Shaping a nanobody against an archaeal riboflavin kinase

The surface this nanobody covers on riboflavin kinase from Candidatus Thermoplasmatota consists of a helix, a neighboring strand and adjoining loops. It mixes charged side chains with greasy ones.

Target sequence: MILEGVVVSGLGRGGHFLSIPHYRRLLSEITGFEPYPGTLNVLVGRDRALSAVLRGLRIPEAVVDGRTYGGAWLAPVEIVGNPEIPAWAILPDRSAHPDQLEIISDRNLRRALGLRDGDRILLRVKSI

Starting nanobody: QVQLQESGGGLVQAGSSLRLACAATGSKGIINSMGWYRQAPGKQRGMVAIIARNGKTKYADSVKGRFTISRDNAKNTVYLQMNSLKPEDTATYYCHAWQYTIIGGTIIVREYWGQGTQVTVSS

Co-folded model of the target and the binder:
Amino acid sequence: MILEGVVVSGLGRGGHFLSIPHYRRLLSEITGFEPYPGTLNVLVGRDRALSAVLRGLRIPEAVVDGRTYGGAWLAPVEIVGNPEIPAWAILPDRSAHPDQLEIISDRNLRRALGLRDGDRILLRVKSI
Amino acid sequence: QVQLQESGGGLVQAGSSLRLACAATGSKGIINSMGWYRQAPGKQRGMVAIIARNGKTKYADSVKGRFTISRDNAKNTVYLQMNSLKPEDTATYYCHAWQYTIIGGTIIVREYWGQGTQVTVSS
């Protein structure tokens, strides 16, 4: 599955799971890299965002230190043209922007790819 | 279901060494990381050292350079070599195991704790 998306600003709330130690440990183990503490937010549309991750992995909601954190869907992706950069797409259950995917990597993707808001990006959804 | 059994605790003088071991039994899945935490009376349980299946380690600052964690994946056993022990190292030491599995595409996280082994370091 190939997604075309538009790079958009994260309002400082992207990567909420990256700030929670329990999920950061889990994501590090699943992805095989230490996540850069930030996401690339990519507008793809709600139906396409959901279709991209529904065959991926489910992180169920959890209670951590008495707080309930919603779950998320995640799937490995290839950045078309940059297959050597590791990346995963995340769709949180309680996202304020369910039409966007949050892309994580071992590095700042905006800087590594020279991306600005409004730029187009192609993502290949990989099999688990 | 995973069970953890610690061994190797005891009473020693400051400057001495001890080696803790923790054997995990009952696992059919991968144990992704194992480690040691400690708790002194009246204090919160704190991380001492963690080792991932691939051998990567993390240590509390207070034990860096003195403690070494290692792992035998074939035996599902984690070890903590504790050198240059100080009275401040006195605590109950707990083995910890962390794992995830994937069932029907859902990630399930489990944590396991041992019953603890006492380490007492006299001055």
């Amino acid at each position: 599955m190939i997604l075309e998306g538009v790079v958009v600003s994260g309002l400082g709330r992207g990567g909420h799971f990256l700030s929670i130690p329990h999920y950061r440990r889990l994501l590090s183990e699943i992805t095989g890299f230490e996540p850069y503490p930030g996401t690339l937010n990519v507008l793809v549309g709600r139906d396409r965002a959901l279709s991209a991750v529904l065959r991926g992995l489910r992180i169920p909601e959890a209670v951590v230190d008495g707080r309930t954190y919603g779950g998320a869907w995640l799937a490995p992706v290839e950045i078309v043209g940059n297959p050597e950069i590791p990346a995963w797409a995340i769709l949180p259950d309680r996202s304020a922007h369910p039409d966007q995917l949050e892309i994580i990597s071992d590095r700042n993707l905006r800087r590594a790819l020279g991306l600005r808001d409004g730029d187009r990006i192609l993502l290949r959804v990989k099999s688990i | 279901q995973v069970q953890l059994q610690e061994s190797g605790g005891g009473l020693v003088q400051a400057g001495s060494s001890l080696r803790l071991a923790c054997a995990a039994t009952g696992s059919k899945g991968i144990i992704n990381s194992m480690g040691w935490y400690r708790q002194a009376p009246g204090k919160q349980r704190g991380m001492v050292a963690i080792i991932a299946r691939n051998g990567k380690t993390k240590y509390a600052d207070s034990v860096k350079g003195r403690f070494t964690i290692s792992r035998d994946n074939a035996k599902n056993t984690v070890y903590l070599q504790m050198n240059s022990l100080k009275p401040e190292d006195t605590a109950t030491y707990y083995c910890h195991a962390w794992q995830y599995t994937i069932i029907g595409g859902t990630i399930i996280v489990r944590e396991y704790w041992g019953q603890g082994t006492q380490v007492t370091v006299s001055s």

Residues are numbered sequentially along each chain, not by an antibody scheme. All structures and binding outcomes here are predictions, with no measured affinities behind them. Each mutant is compared with the parent, the best design so far.

At the start, the binder's CDR3 loop lies across the target's helix at Arg25, Leu26, Glu29 and Ile30, and along its strand at Leu57 and Arg58.

Problem: The binder's Val109 rests against the target's Leu26. What does V109A do?

Solution: It is predicted to weaken binding sharply, leaving no reliable docking arrangement. In this parent, valine's extra bulk may help seat CDR3 on the helix.

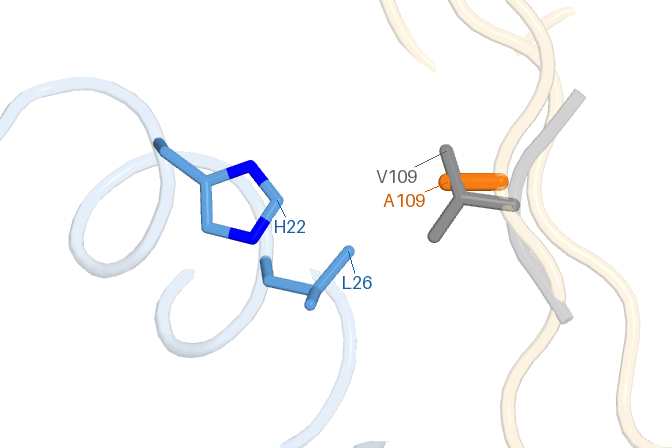
V109A near the target's His22 and Leu26, with the old side chain gray, the new one orange and target residues blue. Only one of the repeated predictions is pictured each time, with dashes for its possible hydrogen bonds; the text counts only contacts that most of the models share.

Problem: What about I102T, I107P and E111T in CDR3? Ile102 touches the target's Leu57, Ile107 meets Leu26, Ile30, Leu57 and Arg58, and Glu111 has no lasting partner.

Solution: This mutant is predicted to weaken binding, and it docks differently. Thr102 loses contact, Thr111 grazes Leu26, and Pro107 keeps only Leu57 and a backbone hydrogen bond to Arg58. Lost hydrophobic coverage is a plausible cause.

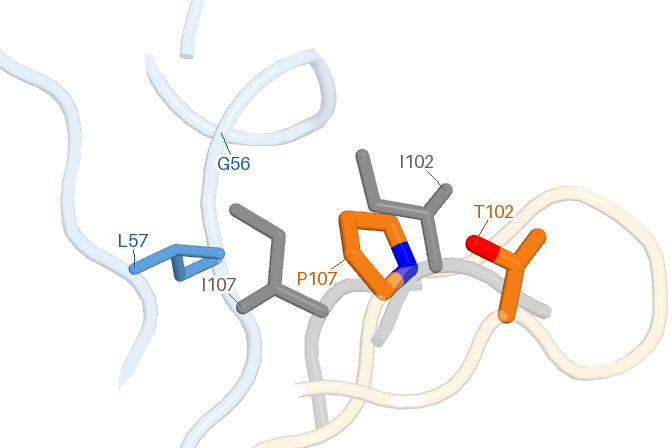
I107P and I102T by the target's Gly56 and Leu57.

Problem: Asn32 in CDR1 brushes the target's Glu29, and Ile50 in CDR2 brushes Arg25. How do N32L and I50V fare?

Solution: Predicted binding weakens greatly, and no convincing complex emerges. Such faint original contacts do not explain the loss.

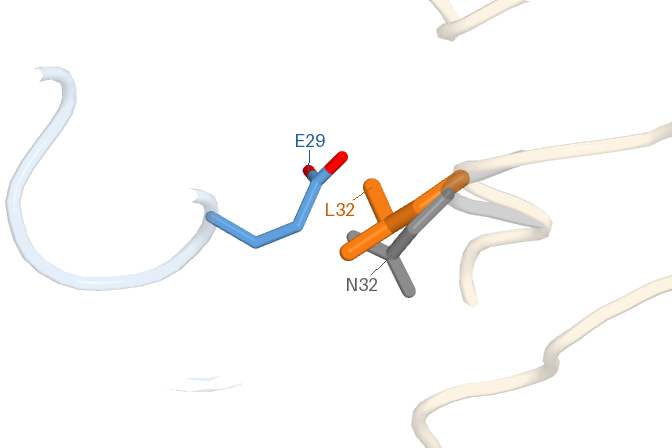
N32L beside the target's Glu29.

Problem: What happens when CDR3 takes W98L, G105R and V109A? Trp98 covers the target's Arg25, Leu26 and Glu29, Gly105 makes a backbone hydrogen bond with Arg58, and Val109 touches Leu26.

Solution: The trio is predicted to strengthen binding greatly and becomes the parent. Leu98 retains Arg25 and Glu29, and Ala109 still reaches Leu26. Arg105 keeps the backbone bond and, despite the like charge, lies against the target's Arg55 and hydrogen-bonds to its backbone. No single swap can take the credit, but V109A, costly alone, evidently depends on its company.

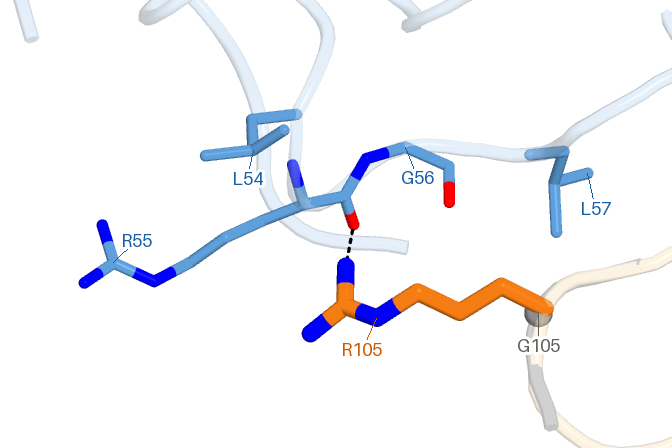
G105R with the target's Leu54, Arg55, Gly56 and Leu57.

Problem: The binder's Tyr100 covers the target's Leu26, Glu29 and Ile30, while Arg105 engages Arg55 and Arg58. What follows from Y100F with R105G?

Solution: Predicted binding is about unchanged, so the parent stays. The binder shifts, bringing Phe100 against Ile30 and Leu57 and leaving Gly105 only skimming Arg55. New hydrogen bonds from its Ser33 and Tyr37 to Glu29 may offset the losses.

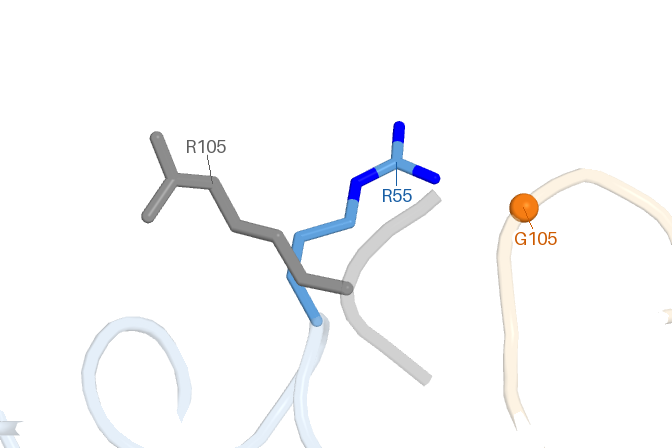
R105G beside the target's Arg55.

Problem: Lys28 in CDR1 makes no regular contact, and Ala52 in CDR2 just reaches the target's Glu29. What do K28T and A52R bring?

Solution: They are predicted to strengthen binding, and both carry forward. Arg52 forms a salt bridge with Glu29 and hydrogen-bonds to the target's Ser28, including its backbone. Thr28 stays out of contact, so the long, positive arginine is the likelier contributor, though it is not tested alone.

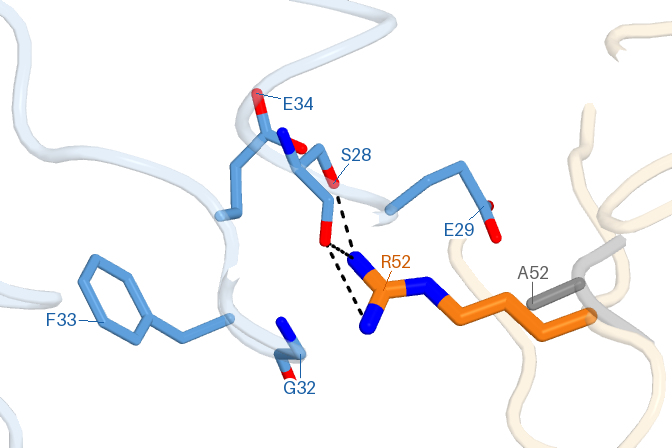
A52R among the target's Ser28, Glu29, Gly32, Phe33 and Glu34.

Problem: How does the binder respond to K58R and Y100T? Its Lys58 in CDR2 forms a salt bridge with the target's Glu34, and Tyr100 spans Leu26, Glu29 and Ile30.

Solution: Weaker binding is predicted. The binder's Arg58 preserves the bridge, but Thr100 only grazes Leu26 and Glu29. Threonine is probably too short to replace a ring over this patch.

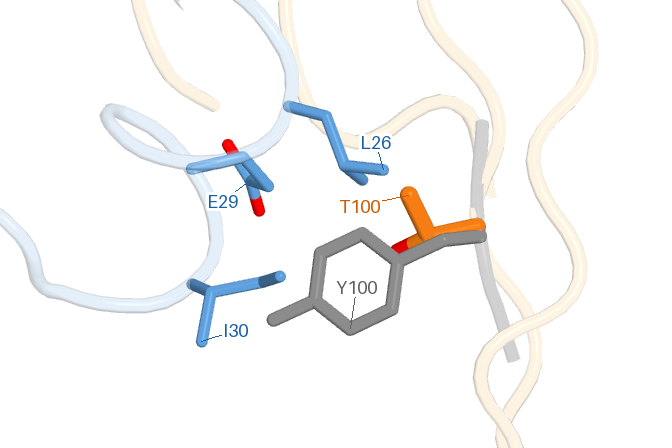
Y100T facing the target's Leu26, Glu29 and Ile30.

Problem: The binder's Leu98 now sits against the target's Arg25, Leu26 and Glu29. What is the effect of L98N?

Solution: This single swap is predicted to weaken binding severely. Asn98 keeps only Glu29, and the binder's Ser33 and Arg52 no longer press against that residue. Leu26 and the carbon stems of the charged residues likely form a greasy surface that suits leucine better than a polar amide.

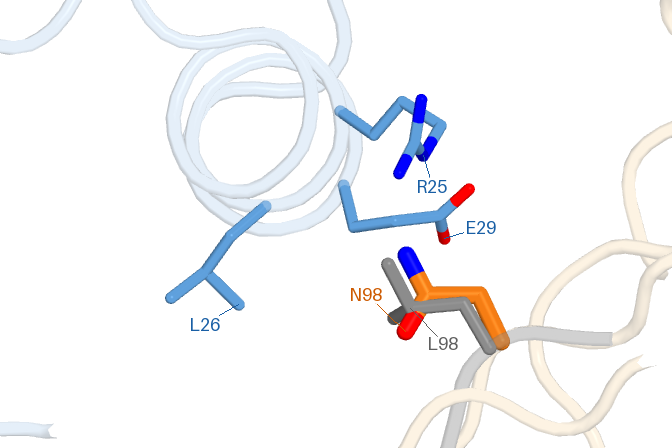
L98N with the target's Arg25, Leu26 and Glu29.

Problem: Ser33 in CDR1 hydrogen-bonds to the target's Glu29. What does S33R change?

Solution: Predicted binding stays much the same, and the swap is not kept. Arg33 makes a salt bridge with Glu29 and touches Arg25. The binder's Arg52 gains a bridge to Glu34 but loses its bond to the Ser28 backbone, while Leu98 leaves Glu29. Gains and losses seem to cancel.

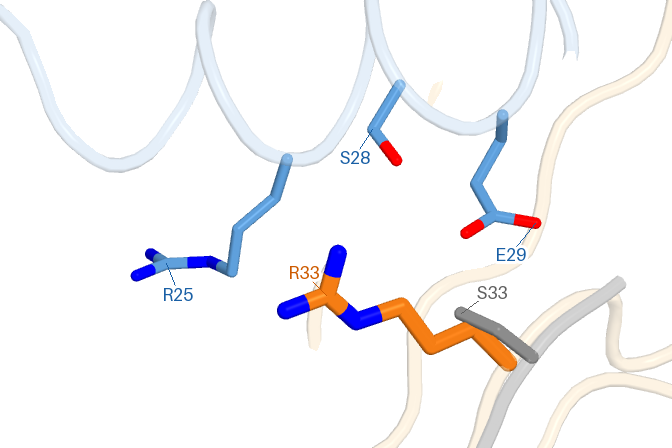
S33R near the target's Arg25, Ser28 and Glu29.

Problem: Where do R105G and E111D lead? The binder's Arg105 lies against the target's Arg55 and bonds to the backbones of Leu54 and Arg58. Glu111 hydrogen-bonds to His22 and forms a salt bridge with Arg25.

Solution: The pair is predicted to weaken binding. Asp111 keeps both partners, whereas Gly105 holds only Arg58, and the bridge from Arg52 to Glu29 disappears. Removing the arginine side chain looks the more likely cost.

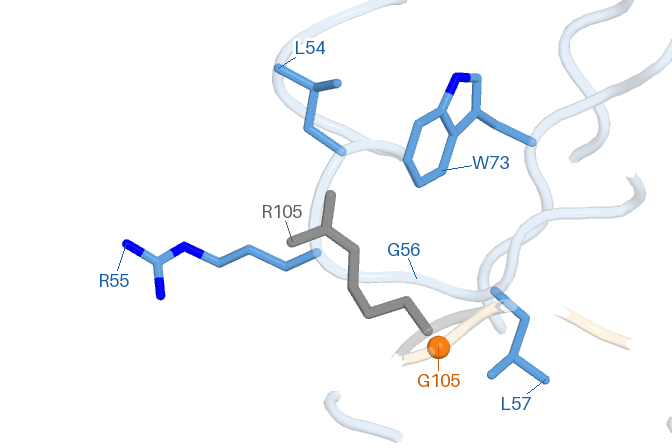
R105G with the target's Leu54, Arg55, Gly56, Leu57 and Trp73.

Problem: With the binder's Glu111 still paired to the target's His22 and Arg25, what does E111T do alone?

Solution: It is predicted to strengthen binding, giving a new parent. Thr111 gives up the salt bridge but keeps the hydrogen bond to His22. The binder's Tyr37 and His96 now meet Pro21, and Ile50 meets Arg25. A shorter, neutral side chain may let this face settle against the helix.

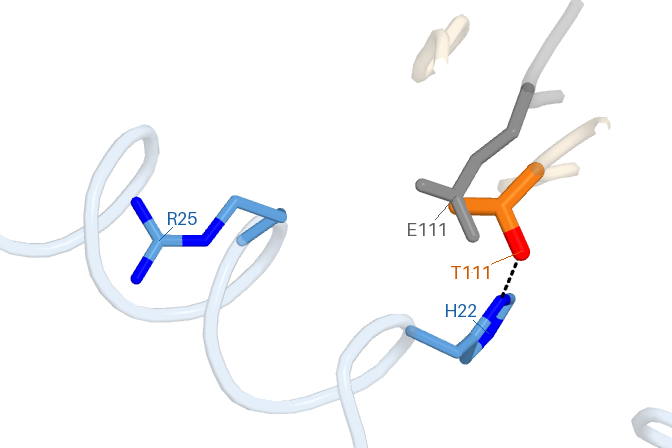
E111T beside the target's His22 and Arg25.

Problem: The binder's Thr28 and Ile108 have no consistent partners, and Ala109 touches the target's Leu26. How do T28K, I108E and A109V play out?

Solution: A steep weakening is predicted, with no trustworthy placement of the binder. Valine might crowd Leu26 in this parent, or glutamate might disturb CDR3, but the effects cannot be separated.

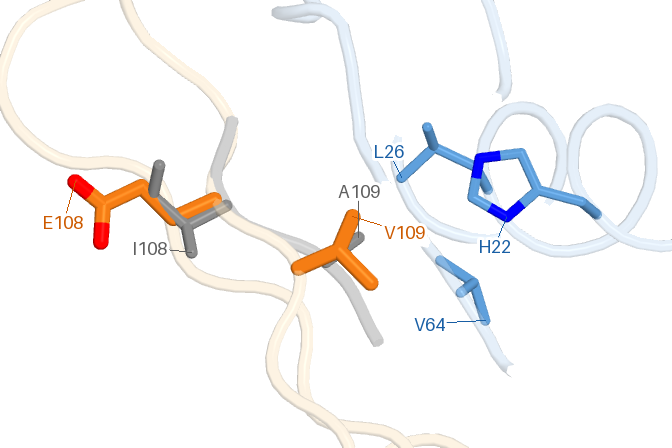
A109V and I108E near the target's His22, Leu26 and Val64.

Problem: What comes of R52N, Y100D and I107Y? The binder's Arg52 holds the target's Ser28 and Glu29, while Tyr100 and Ile107 share Leu26 and Ile30, with Ile107 also reaching the strand.

Solution: These swaps are predicted to weaken binding drastically, and the docking becomes uncertain. Asparagine cannot make the salt bridge, aspartate would put negative charge near Glu29 and greasy residues, and tyrosine may be too bulky at 107. Any could contribute.

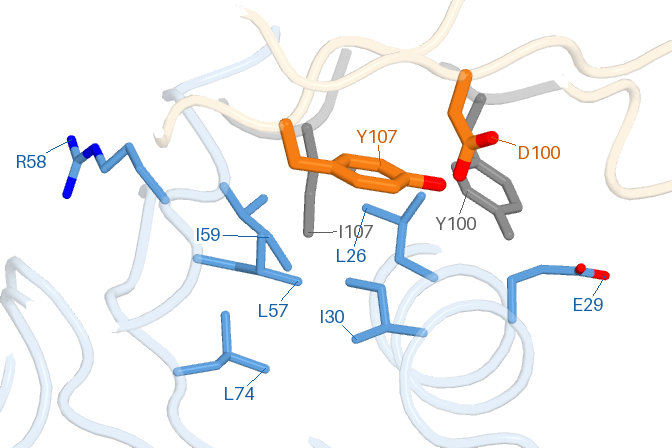
I107Y and Y100D by the target's Leu26, Glu29, Ile30, Leu57, Arg58, Ile59 and Leu74.

Problem: The binder's Asn32 leans on the target's Glu29, and Thr111 bonds to His22. What about N32R with T111Q?

Solution: Binding is predicted to be much weaker, without a dependable model of the complex. Both replacements are longer and could crowd the helix, though no contacts are available to confirm this.

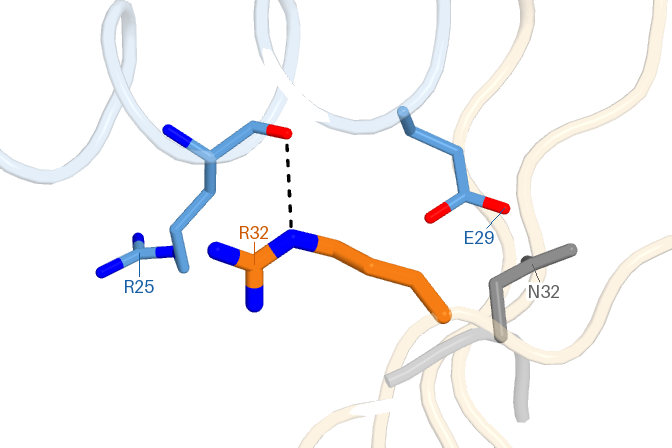
N32R near the target's Arg25 and Glu29.

Problem: How do I102V, R105G and A109V combine? The binder's Ile102 touches the target's Leu57, Arg105 engages Arg55 and Arg58, and Ala109 meets Leu26.

Solution: Together they are predicted to weaken binding heavily. The binder shifts, Val102 and Gly105 lose contact, and Val109 moves to Ile30 and the strand, taking up a backbone bond with Arg58. CDR3 appears to have slid into a less favorable alignment.

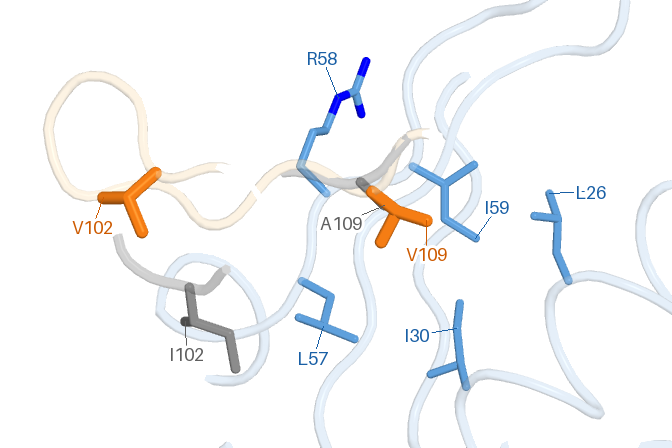
A109V and I102V with the target's Leu26, Ile30, Leu57, Arg58 and Ile59.

Problem: The binder's Lys56 skims the target's Gly32, Ala109 touches Leu26, and Arg110 brushes His22. What results from K56I, A109V and R110G?

Solution: Predicted binding weakens dramatically, and no clear binding position is found. Valine at 109 is again a suspect, although glycine at 110 could also loosen the loop.

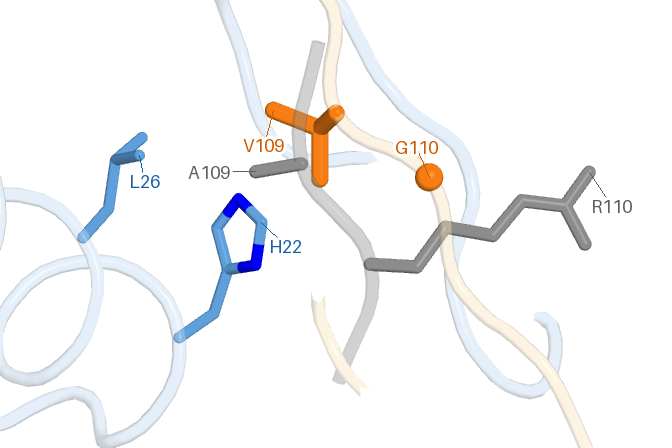
A109V and R110G near the target's His22 and Leu26.

Problem: What do R105G and T111E do, given that the binder's Arg105 holds the target's Arg55 and Arg58, and Thr111 holds His22?

Solution: The mutant is predicted to weaken binding. Glu111 regains the Arg25 salt bridge, but the binder shifts, Gly105 only grazes Arg55, and Tyr37 leaves Pro21. Here too, that bridge seems worth less than the surrounding fit.

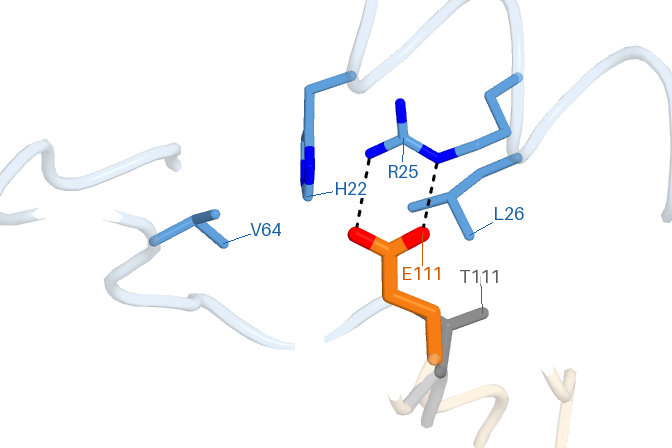
T111E with the target's His22, Arg25, Leu26 and Val64.

The best design overall carries K28T, A52R, W98L, G105R, V109A and E111T. It has a confidently modelled interface and is predicted to bind far more strongly than the start.

Final nanobody: QVQLQESGGGLVQAGSSLRLACAATGSTGIINSMGWYRQAPGKQRGMVAIIRRNGKTKYADSVKGRFTISRDNAKNTVYLQMNSLKPEDTATYYCHALQYTIIGRTIIARTYWGQGTQVTVSS

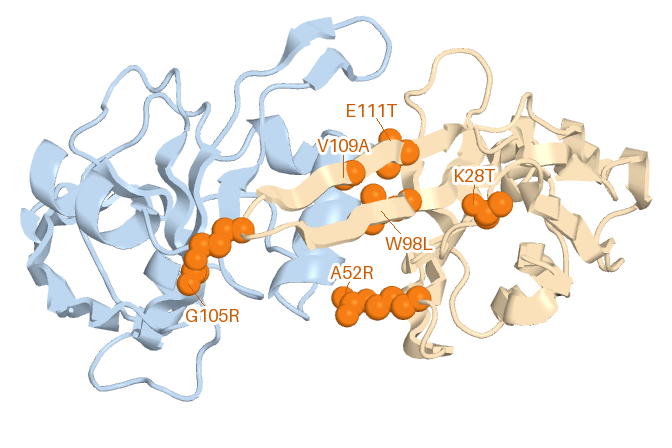
The final complex, with the target pale blue, the binder pale orange and the changed side chains as orange spheres.

For this target, the predictions favor hydrophobic CDR3 coverage of Leu26, Ile30 and Leu57: leucine at binder position 98, an aromatic ring at 100, and isoleucines at 102 and 107. Alanine suits 109 alongside Leu98 and Arg105, but not in the starting background. Backbone hydrogen bonds from 105 and 107 fasten the loop to the target's Arg58.

Around that core, the predictions favor arginine at 52 for the target's Ser28 and Glu29, a positive side chain at 58 for Glu34, arginine at 105 along Arg55, and a small, neutral threonine at 111 for His22. They argue against short polar residues at 98 or 100, against trimming the two isoleucines, and against adding salt bridges at the expense of neighboring contacts, though several of these preferences rest on swaps made in combination.